Client: How does a nanobody grip a surface that mixes greasy side chains, polar groups and the exposed backbone of a strand? That is the problem with this site on ribosome-binding factor A from an Elusimicrobiota bacterium.

The target is: MISRRLERVNELLLREIANFVLENQPPDTGLLTFTSVKTTDDLMSARVFYSVLGSDAEKTRAAEALNGMKYDLTRSMRRLESLRRIPVLEFVWDETPERAARINELIQRIHTEEPPPPAPRRRKRPEGQ

The starting nanobody is: QVQLVESGGGLVQAGGSLRLSCAASGITSSINVVGWYRQAPGKERELVAGIYIRGGPTYYADSVKGRFTISRDNAKNTVYLQMNSLKPEDTAVYYCAAQVLGGGLMAYWGQGTQVTVSS

The predicted pose of the binder on its target:
């Protein structure tokens, strides 16, 4: 279980990152979504998990765009008074929509409830949600 | 904490139009993206269109570009899918789904509305 401080940092970063990307993403990057932020206890780094709704080309452009925005995003976040130091960000593709979703597509319920058509990926199999 | 209800499906002849609605209730302020998906018999569910609730780009699958338009009315907490020039291949159950910030890809799903396009 993470501390309440770390939970607040993760939530703050998630919101600031999502807002910045929404305002600054280039065209043809699909729909970028951020699923979680995991910041280390020492606040030195944070993994930012994301996914993209779109074609394979849009997913590639989205990954490039995120890395290209990293410097300006970090600068933007330095104005946050609640953080003395901004963690180094690493954007990580969220591969998990897959297996759990697939399992939850039980015969009886699959046709009415299910989920996530994960974007086609070369490794492919979508997992849990 | 979010509930989605689709409406507007039905039977229509090829070339016709339908407008689907996805009404959201509950803690809707956390919704980031709404997508429309469809699933035809024997096929995988596929993303048809998507929109950021706070504004931003829209997404359309190639198979529906130019024919379908996604839009939002935030005052009513409702997302629409205007479907024009319908083809028999558009026949499917249509679902709306919502991604909440910090949640999984699509954390909330509606129950679906049937769209049937006759030739």
């Amino acid at each position: 279980m993470i501390s309440r401080r770390l939970e607040r940092v993760n939530e703050l970063l998630l919101r600031e990152i999502a807002n910045f990307v929404l305002e600054n993403q280039p065209p043809d990057t699909g729909l970028l979504t951020f699923t979680s932020v995991k910041t280390t206890d020492d606040l030195m780094s944070a993994r930012v998990f994301y996914s993209v709704l779109g074609s394979d080309a849009e997913k590639t452009r989205a990954a490039e765009a995120l890395n290209g925005m990293k410097y300006d995003l970090t600068r933007s976040m330095r104005r946050l008074e609640s953080l003395r130091r901004i963690p180094v960000l690493e954007f990580v593709w969220d591969e998990t929509p897959e297996r759990a979703a697939r399992i939850n597509e039980l015969i009886q319920r699959i046709h009415t409830e299910e989920p996530p058509p994960p974007a086609p990926r070369r490794r492919k199999r979508p997992e849990g949600q | 904490q979010v509930q989605l209800v689709e409406s507007g499906g039905g039977l229509v002849q090829a070339g016709g139009s339908l407008r689907l609605s996805c009404a959201a209730s509950g803690i809707t302020s956390s919704i980031n993206v709404v997508g429309w998906y469809r699933q035809a018999p024997g096929k995988e569910r596929e993303l048809v269109a998507g929109i950021y609730i706070r504004g931003g780009p829209t997404y359309y699958a190639d198979s529906v570009k130019g024919r379908f338009t996604i839009s939002r009315d935030n005052a009513k907490n409702t997302v629409y899918l205007q479907m024009n020039s319908l083809k028999p291949e558009d026949t499917a159950v249509y679902y709306c789904a919502a991604q909440v910030l910090g949640g999984g890809l699509m954390a909330y799903w509606g129950q679906g509305t049937q769209v049937t396009v006759s030739s």

Consultant: It has to cover the nonpolar patches while giving buried polar groups hydrogen-bond partners. The structures and outcomes I describe are all computational predictions, likely but not measured. Numbering is sequential along each chain, not by an antibody scheme.

Client: With that nanobody as the working design, what does G102→A in CDR3 do? The glycine makes a backbone-to-backbone hydrogen bond with target F34.

Consultant: The variant ranks far worse, and its position on the target becomes uncertain. Such a bond needs the chains close together, so even a methyl group may intrude.

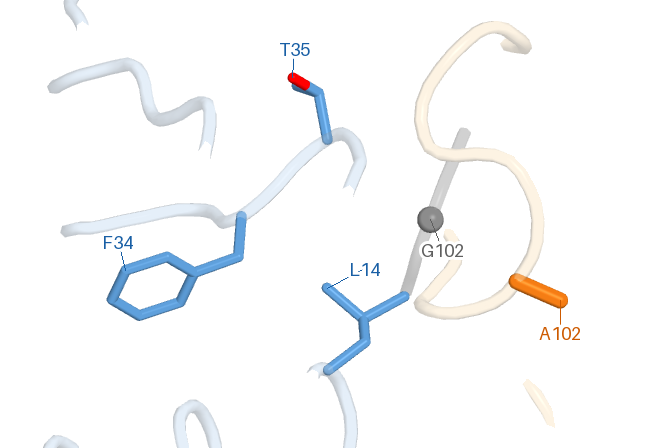
G102→A, laid onto the earlier pose near target L14, F34 and T35, with the old residue gray, the new one orange and the target blue. These views use one predicted model apiece and draw its polar contacts as dashes; only those that persist from model to model count as bonds in the text.

Client: And G55→S in CDR2, where the glycine just grazes target L22?

Consultant: It is predicted to be strongly deleterious, with no reliable placement. So light a contact doesn't explain that; perhaps the loop needs a backbone shape that glycine adopts most easily.

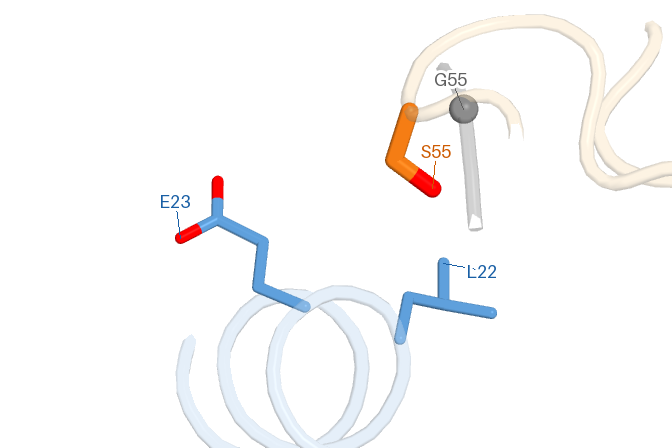
G55→S beside target L22 and E23.

Client: G50, also in CDR2, brushes target L31. What about G50→L?

Consultant: That gives a much poorer predicted binder, which finds no definite orientation. There may be no room for leucine here.

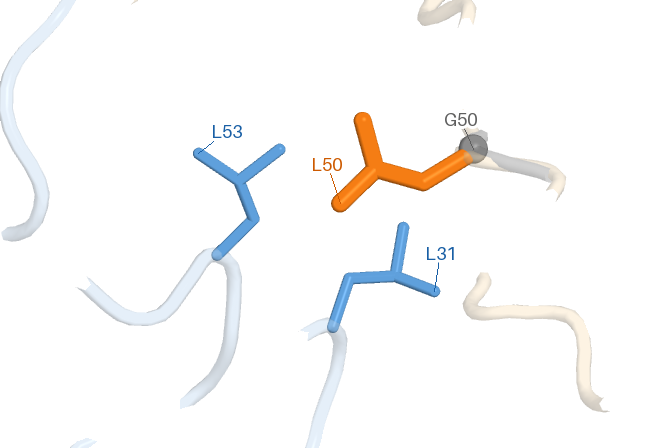
G50→L, laid onto the earlier pose near target L31 and L53.

Client: Suppose G102→L puts leucine where the backbone bonds to target F34?

Consultant: It ranks far worse, and the arrangement is unresolved. Any nonpolar contact leucine could offer apparently fails to make up for losing glycine.

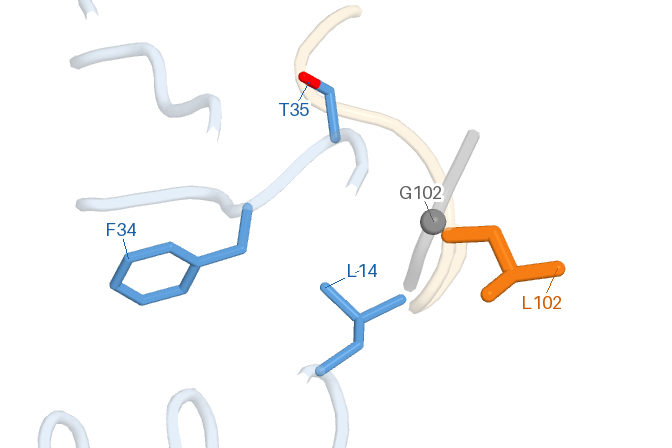
G102→L, laid onto the earlier pose near target L14, F34 and T35.

Client: How does G55→F fare, given the glycine's light contact with target L22?

Consultant: It ranks worse, with no dependable pose. The drop is smaller than with serine, so bulk alone is an unlikely explanation.

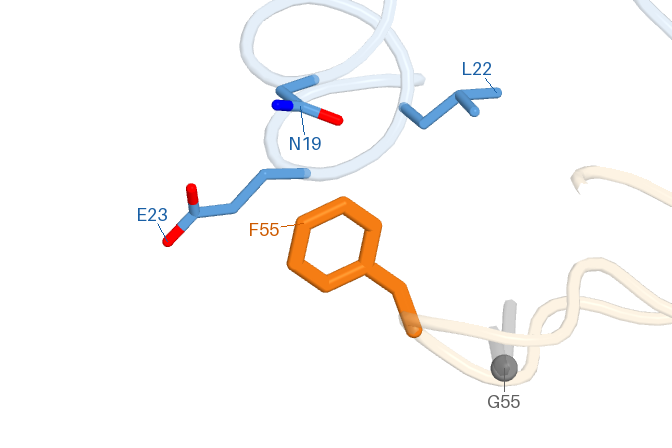
G55→F with target N19, L22 and E23.

Client: Y52 in CDR2 rests against target L22 and L31, and hydrogen-bonds to Q25 and the L32 backbone. What does Y52→R do?

Consultant: It is predicted to destabilize the complex. Arginine keeps target L22 and the L32 bond, but loses L31 and Q25. As the nanobody shifts, its R54 loses a bond to target N19, while its Q99 and L101 leave target T33 and A18. The flat ring probably helps seat the whole interface.

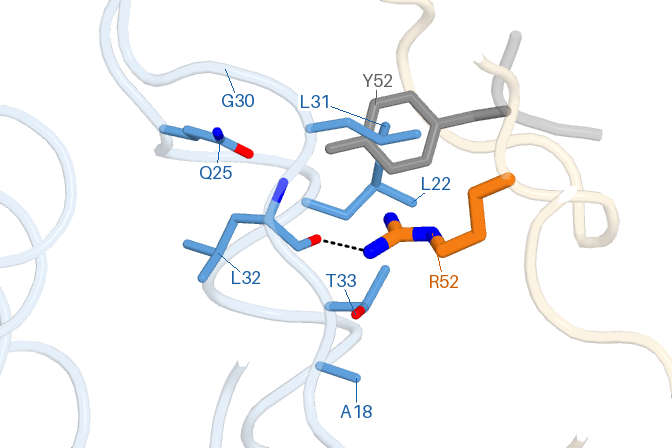
Y52→R among target A18, L22, Q25, G30, L31, L32 and T33.

Client: L101 in CDR3 lies against L14 and A18 on a target helix. What about L101→Y?

Consultant: The variant is a poorer predicted binder and has no settled position. That nonpolar patch may suit a compact aliphatic group better than a longer ring tipped with a hydroxyl.

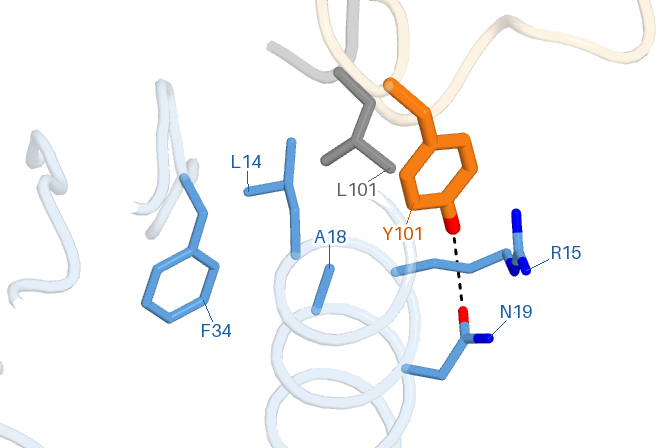
L101→Y near target L14, R15, A18, N19 and F34.

Client: And G55→L, at the glycine skimming target L22?

Consultant: It ranks far worse, and can't be placed with confidence. Polar, aromatic and aliphatic replacements all lose, which suggests the loop depends on glycine itself.

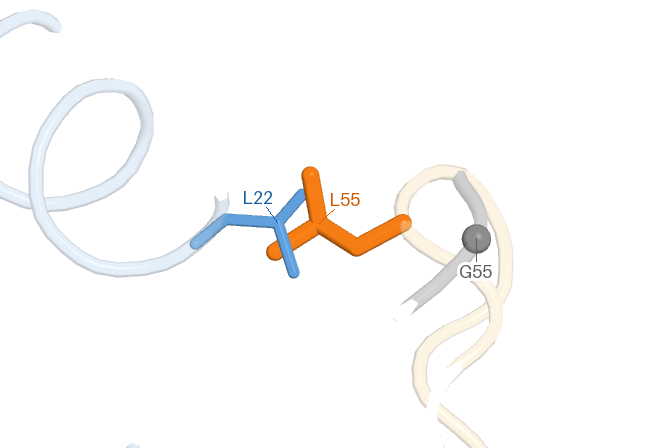
G55→L, laid onto the earlier pose beside target L22.

Client: Y52→H/G102→H changes both the tyrosine touching target L22, Q25, L31 and L32 and the glycine bonded to F34. What happens?

Consultant: The pair is predicted to be deleterious, leaving the docking uncertain. Other mutations at each position hurt alone, so either could be responsible.

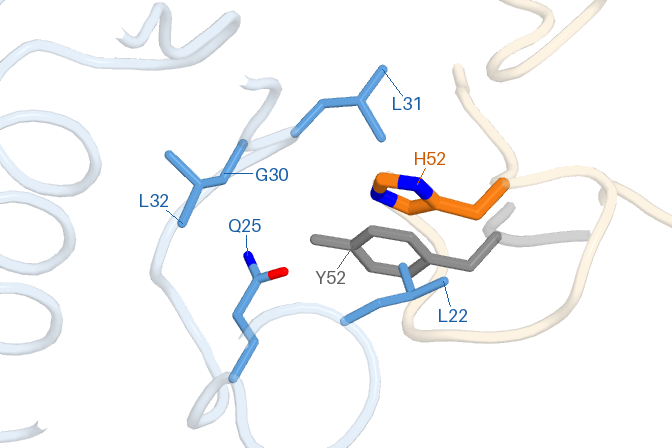
Y52→H with target L22, Q25, G30, L31 and L32.

Client: What about G102→T, at the backbone link to target F34?

Consultant: This is a much poorer predicted binder, without a clear pose. Threonine branches right beside the backbone, which could restrict the loop or crowd the target strand.

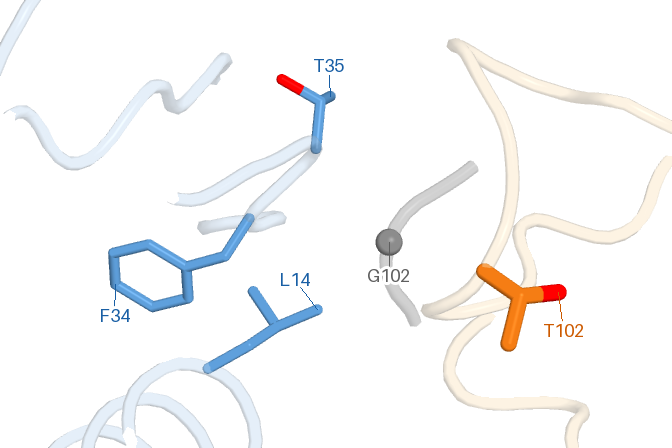
G102→T, laid onto the earlier pose near target L14, F34 and T35.

Client: And G102→S, at that same link to target F34?

Consultant: It ranks worse, less severely than threonine, though its placement is also doubtful. A small polar group seems no substitute for glycine. The working design is still the starting sequence.

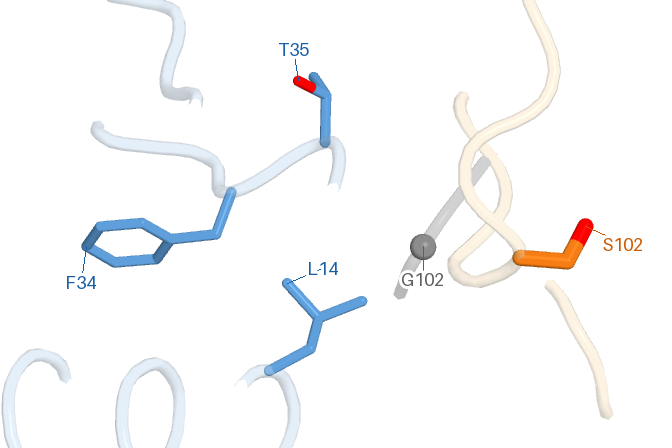
G102→S near target L14, F34 and T35.

Client: V33 in the nanobody's CDR1 sits against target L31. What does V33→I do?

Consultant: It is predicted to stabilize the complex, and joins the working design. Isoleucine keeps the L31 contact, the pose adjusts, and nanobody N32 and Q99 gain hydrogen bonds to target T33. The extra carbon may seat the nanobody so that these polar groups line up.

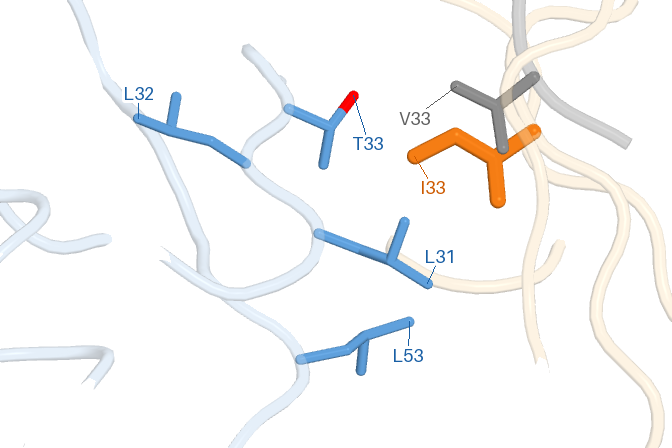
V33→I with target L31, L32, T33 and L53.

Client: In CDR2, P57 touches target Q25, while Y59 touches target L31, G54 and E58. How about P57→R/Y59→W?

Consultant: The variant ranks better, so both mutations carry forward. In a shifted pose, arginine still touches target Q25 and now hydrogen-bonds to its backbone. Tryptophan keeps tyrosine's contacts, reaches target G30 and hydrogen-bonds to E58. Arginine's donors suit backbone carbonyls, and the indole offers both a broad face and an NH for a carboxylate. Either could help, but neither is tested alone.

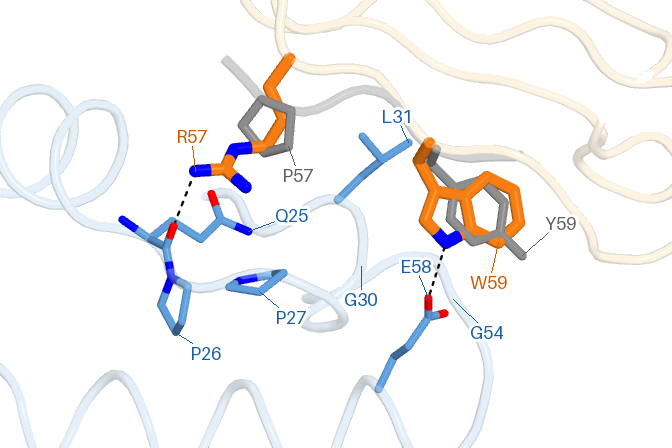
P57→R/Y59→W, with the old binder laid onto the new pose, near target Q25, P26, P27, G30, L31, G54 and E58.

Client: On that background, what about G50→V, at the glycine brushing target L31?

Consultant: It is predicted to be strongly deleterious, and no trustworthy arrangement emerges. As with leucine, a branched side chain probably doesn't fit.

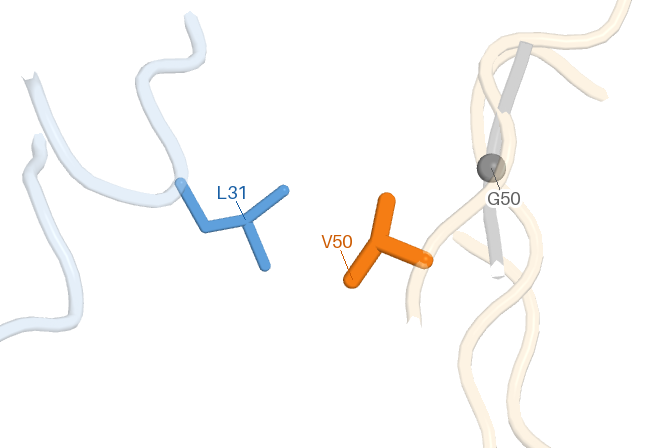
G50→V beside target L31.

Client: How does G102→S do in this working design, where the glycine still bonds to target F34?

Consultant: It ranks far worse. Serine loses that bond and only grazes target L14 and T35. The nanobody shifts, breaking the bond from its N32 to target T33. Its E44 also moves away from the like-charged target E105, but any relief there seems too small to compensate.

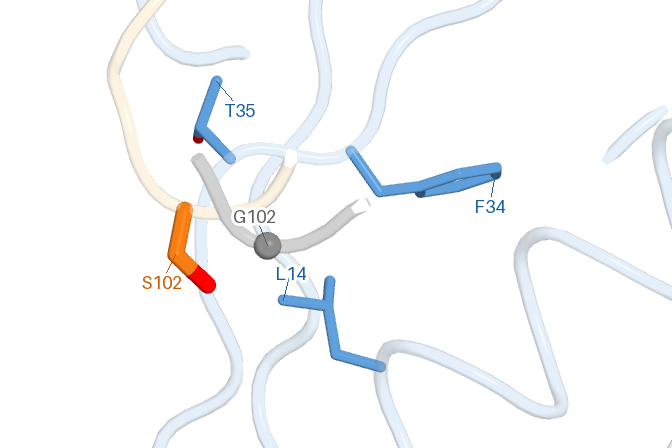
G102→S with target L14, F34 and T35.

Client: A107 in CDR3 has no lasting contact with the target. What about A107→N?

Consultant: It is predicted to be neutral and isn't kept. Asparagine finds no regular partner either, so the position probably contributes little to the interface.

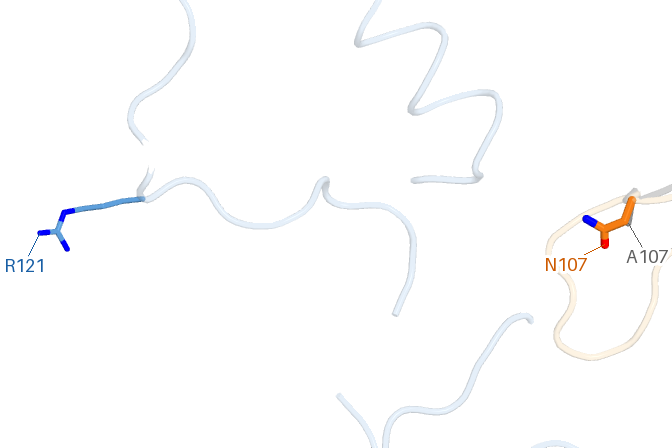
A107→N with target R121.

Client: G104, in the same loop, also lacks a steady target contact. And G104→S?

Consultant: That makes a better predicted binder, and it enters the working design. Serine has no consistent partner, but the pose shifts: nanobody I33 gains contact with target T33, while nanobody W59 leaves target G30. The contacts don't clearly explain the gain; serine might steady the loop.

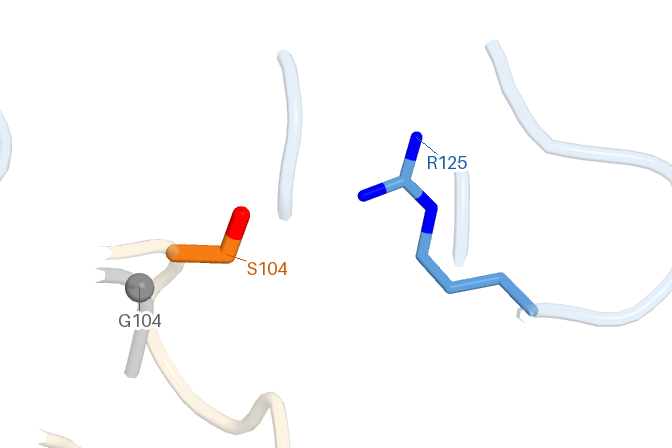
G104→S with target R125.

Client: With serine at 104, what does G102→S do to the glycine bonded to target F34?

Consultant: It is predicted to destabilize the complex greatly, and the pose becomes indeterminate. Serine loses here on every background tried, so glycine stays.

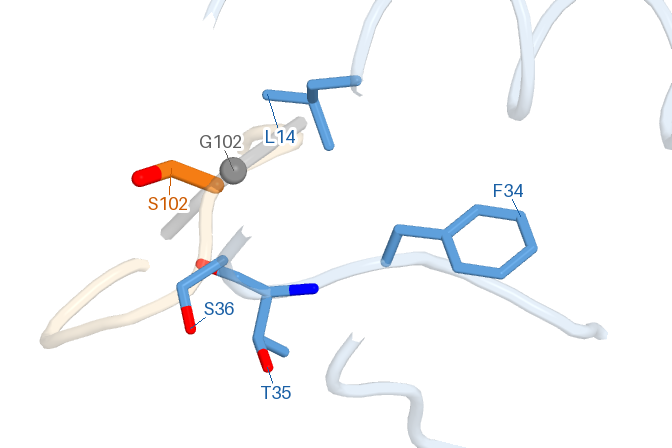
G102→S, laid onto the earlier pose near target L14, F34, T35 and S36.

Client: Which design comes out on top?

Consultant: The one carrying V33→I/P57→R/Y59→W/G104→S. It ranks far better than the start, and its interface is predicted with confidence.

Its sequence is: QVQLVESGGGLVQAGGSLRLSCAASGITSSINIVGWYRQAPGKERELVAGIYIRGGRTWYADSVKGRFTISRDNAKNTVYLQMNSLKPEDTAVYYCAAQVLGGSLMAYWGQGTQVTVSS

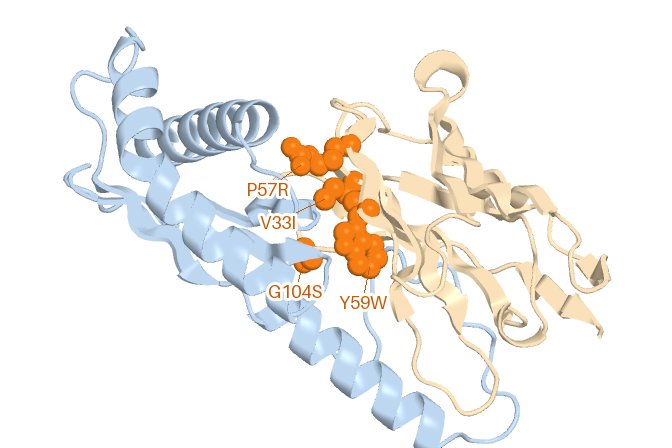
The whole final complex, with the target pale blue, the binder pale orange and side chains that differ from the start as orange spheres.

Client: So what does this target want from a binder?

Consultant: The predictions favor nonpolar cover framed by hydrogen bonds. Target L31 takes an aliphatic side chain and aromatic rings, supplied by nanobody I33, Y52 and W59. Y52 also bonds to target Q25 and the L32 backbone, and W59 to target E58. Nanobody L101 covers target L14 and A18, while nanobody L47 and L105 cover target L53, though those two leucines are never varied.

Among polar contacts, nanobody N32 and Q99 pair with target T33, R54 with target N19, and R57 with the backbone of target Q25 and P26. Serine is favored at nanobody position 104, apparently indirectly.

The predictions argue against arginine at nanobody position 52 and tyrosine at 101. Above all, they favor keeping glycine at nanobody positions 50, 55 and 102, the last with its backbone bonded to target F34. Every replacement tried at those positions ranks worse, even where the glycine scarcely meets the target.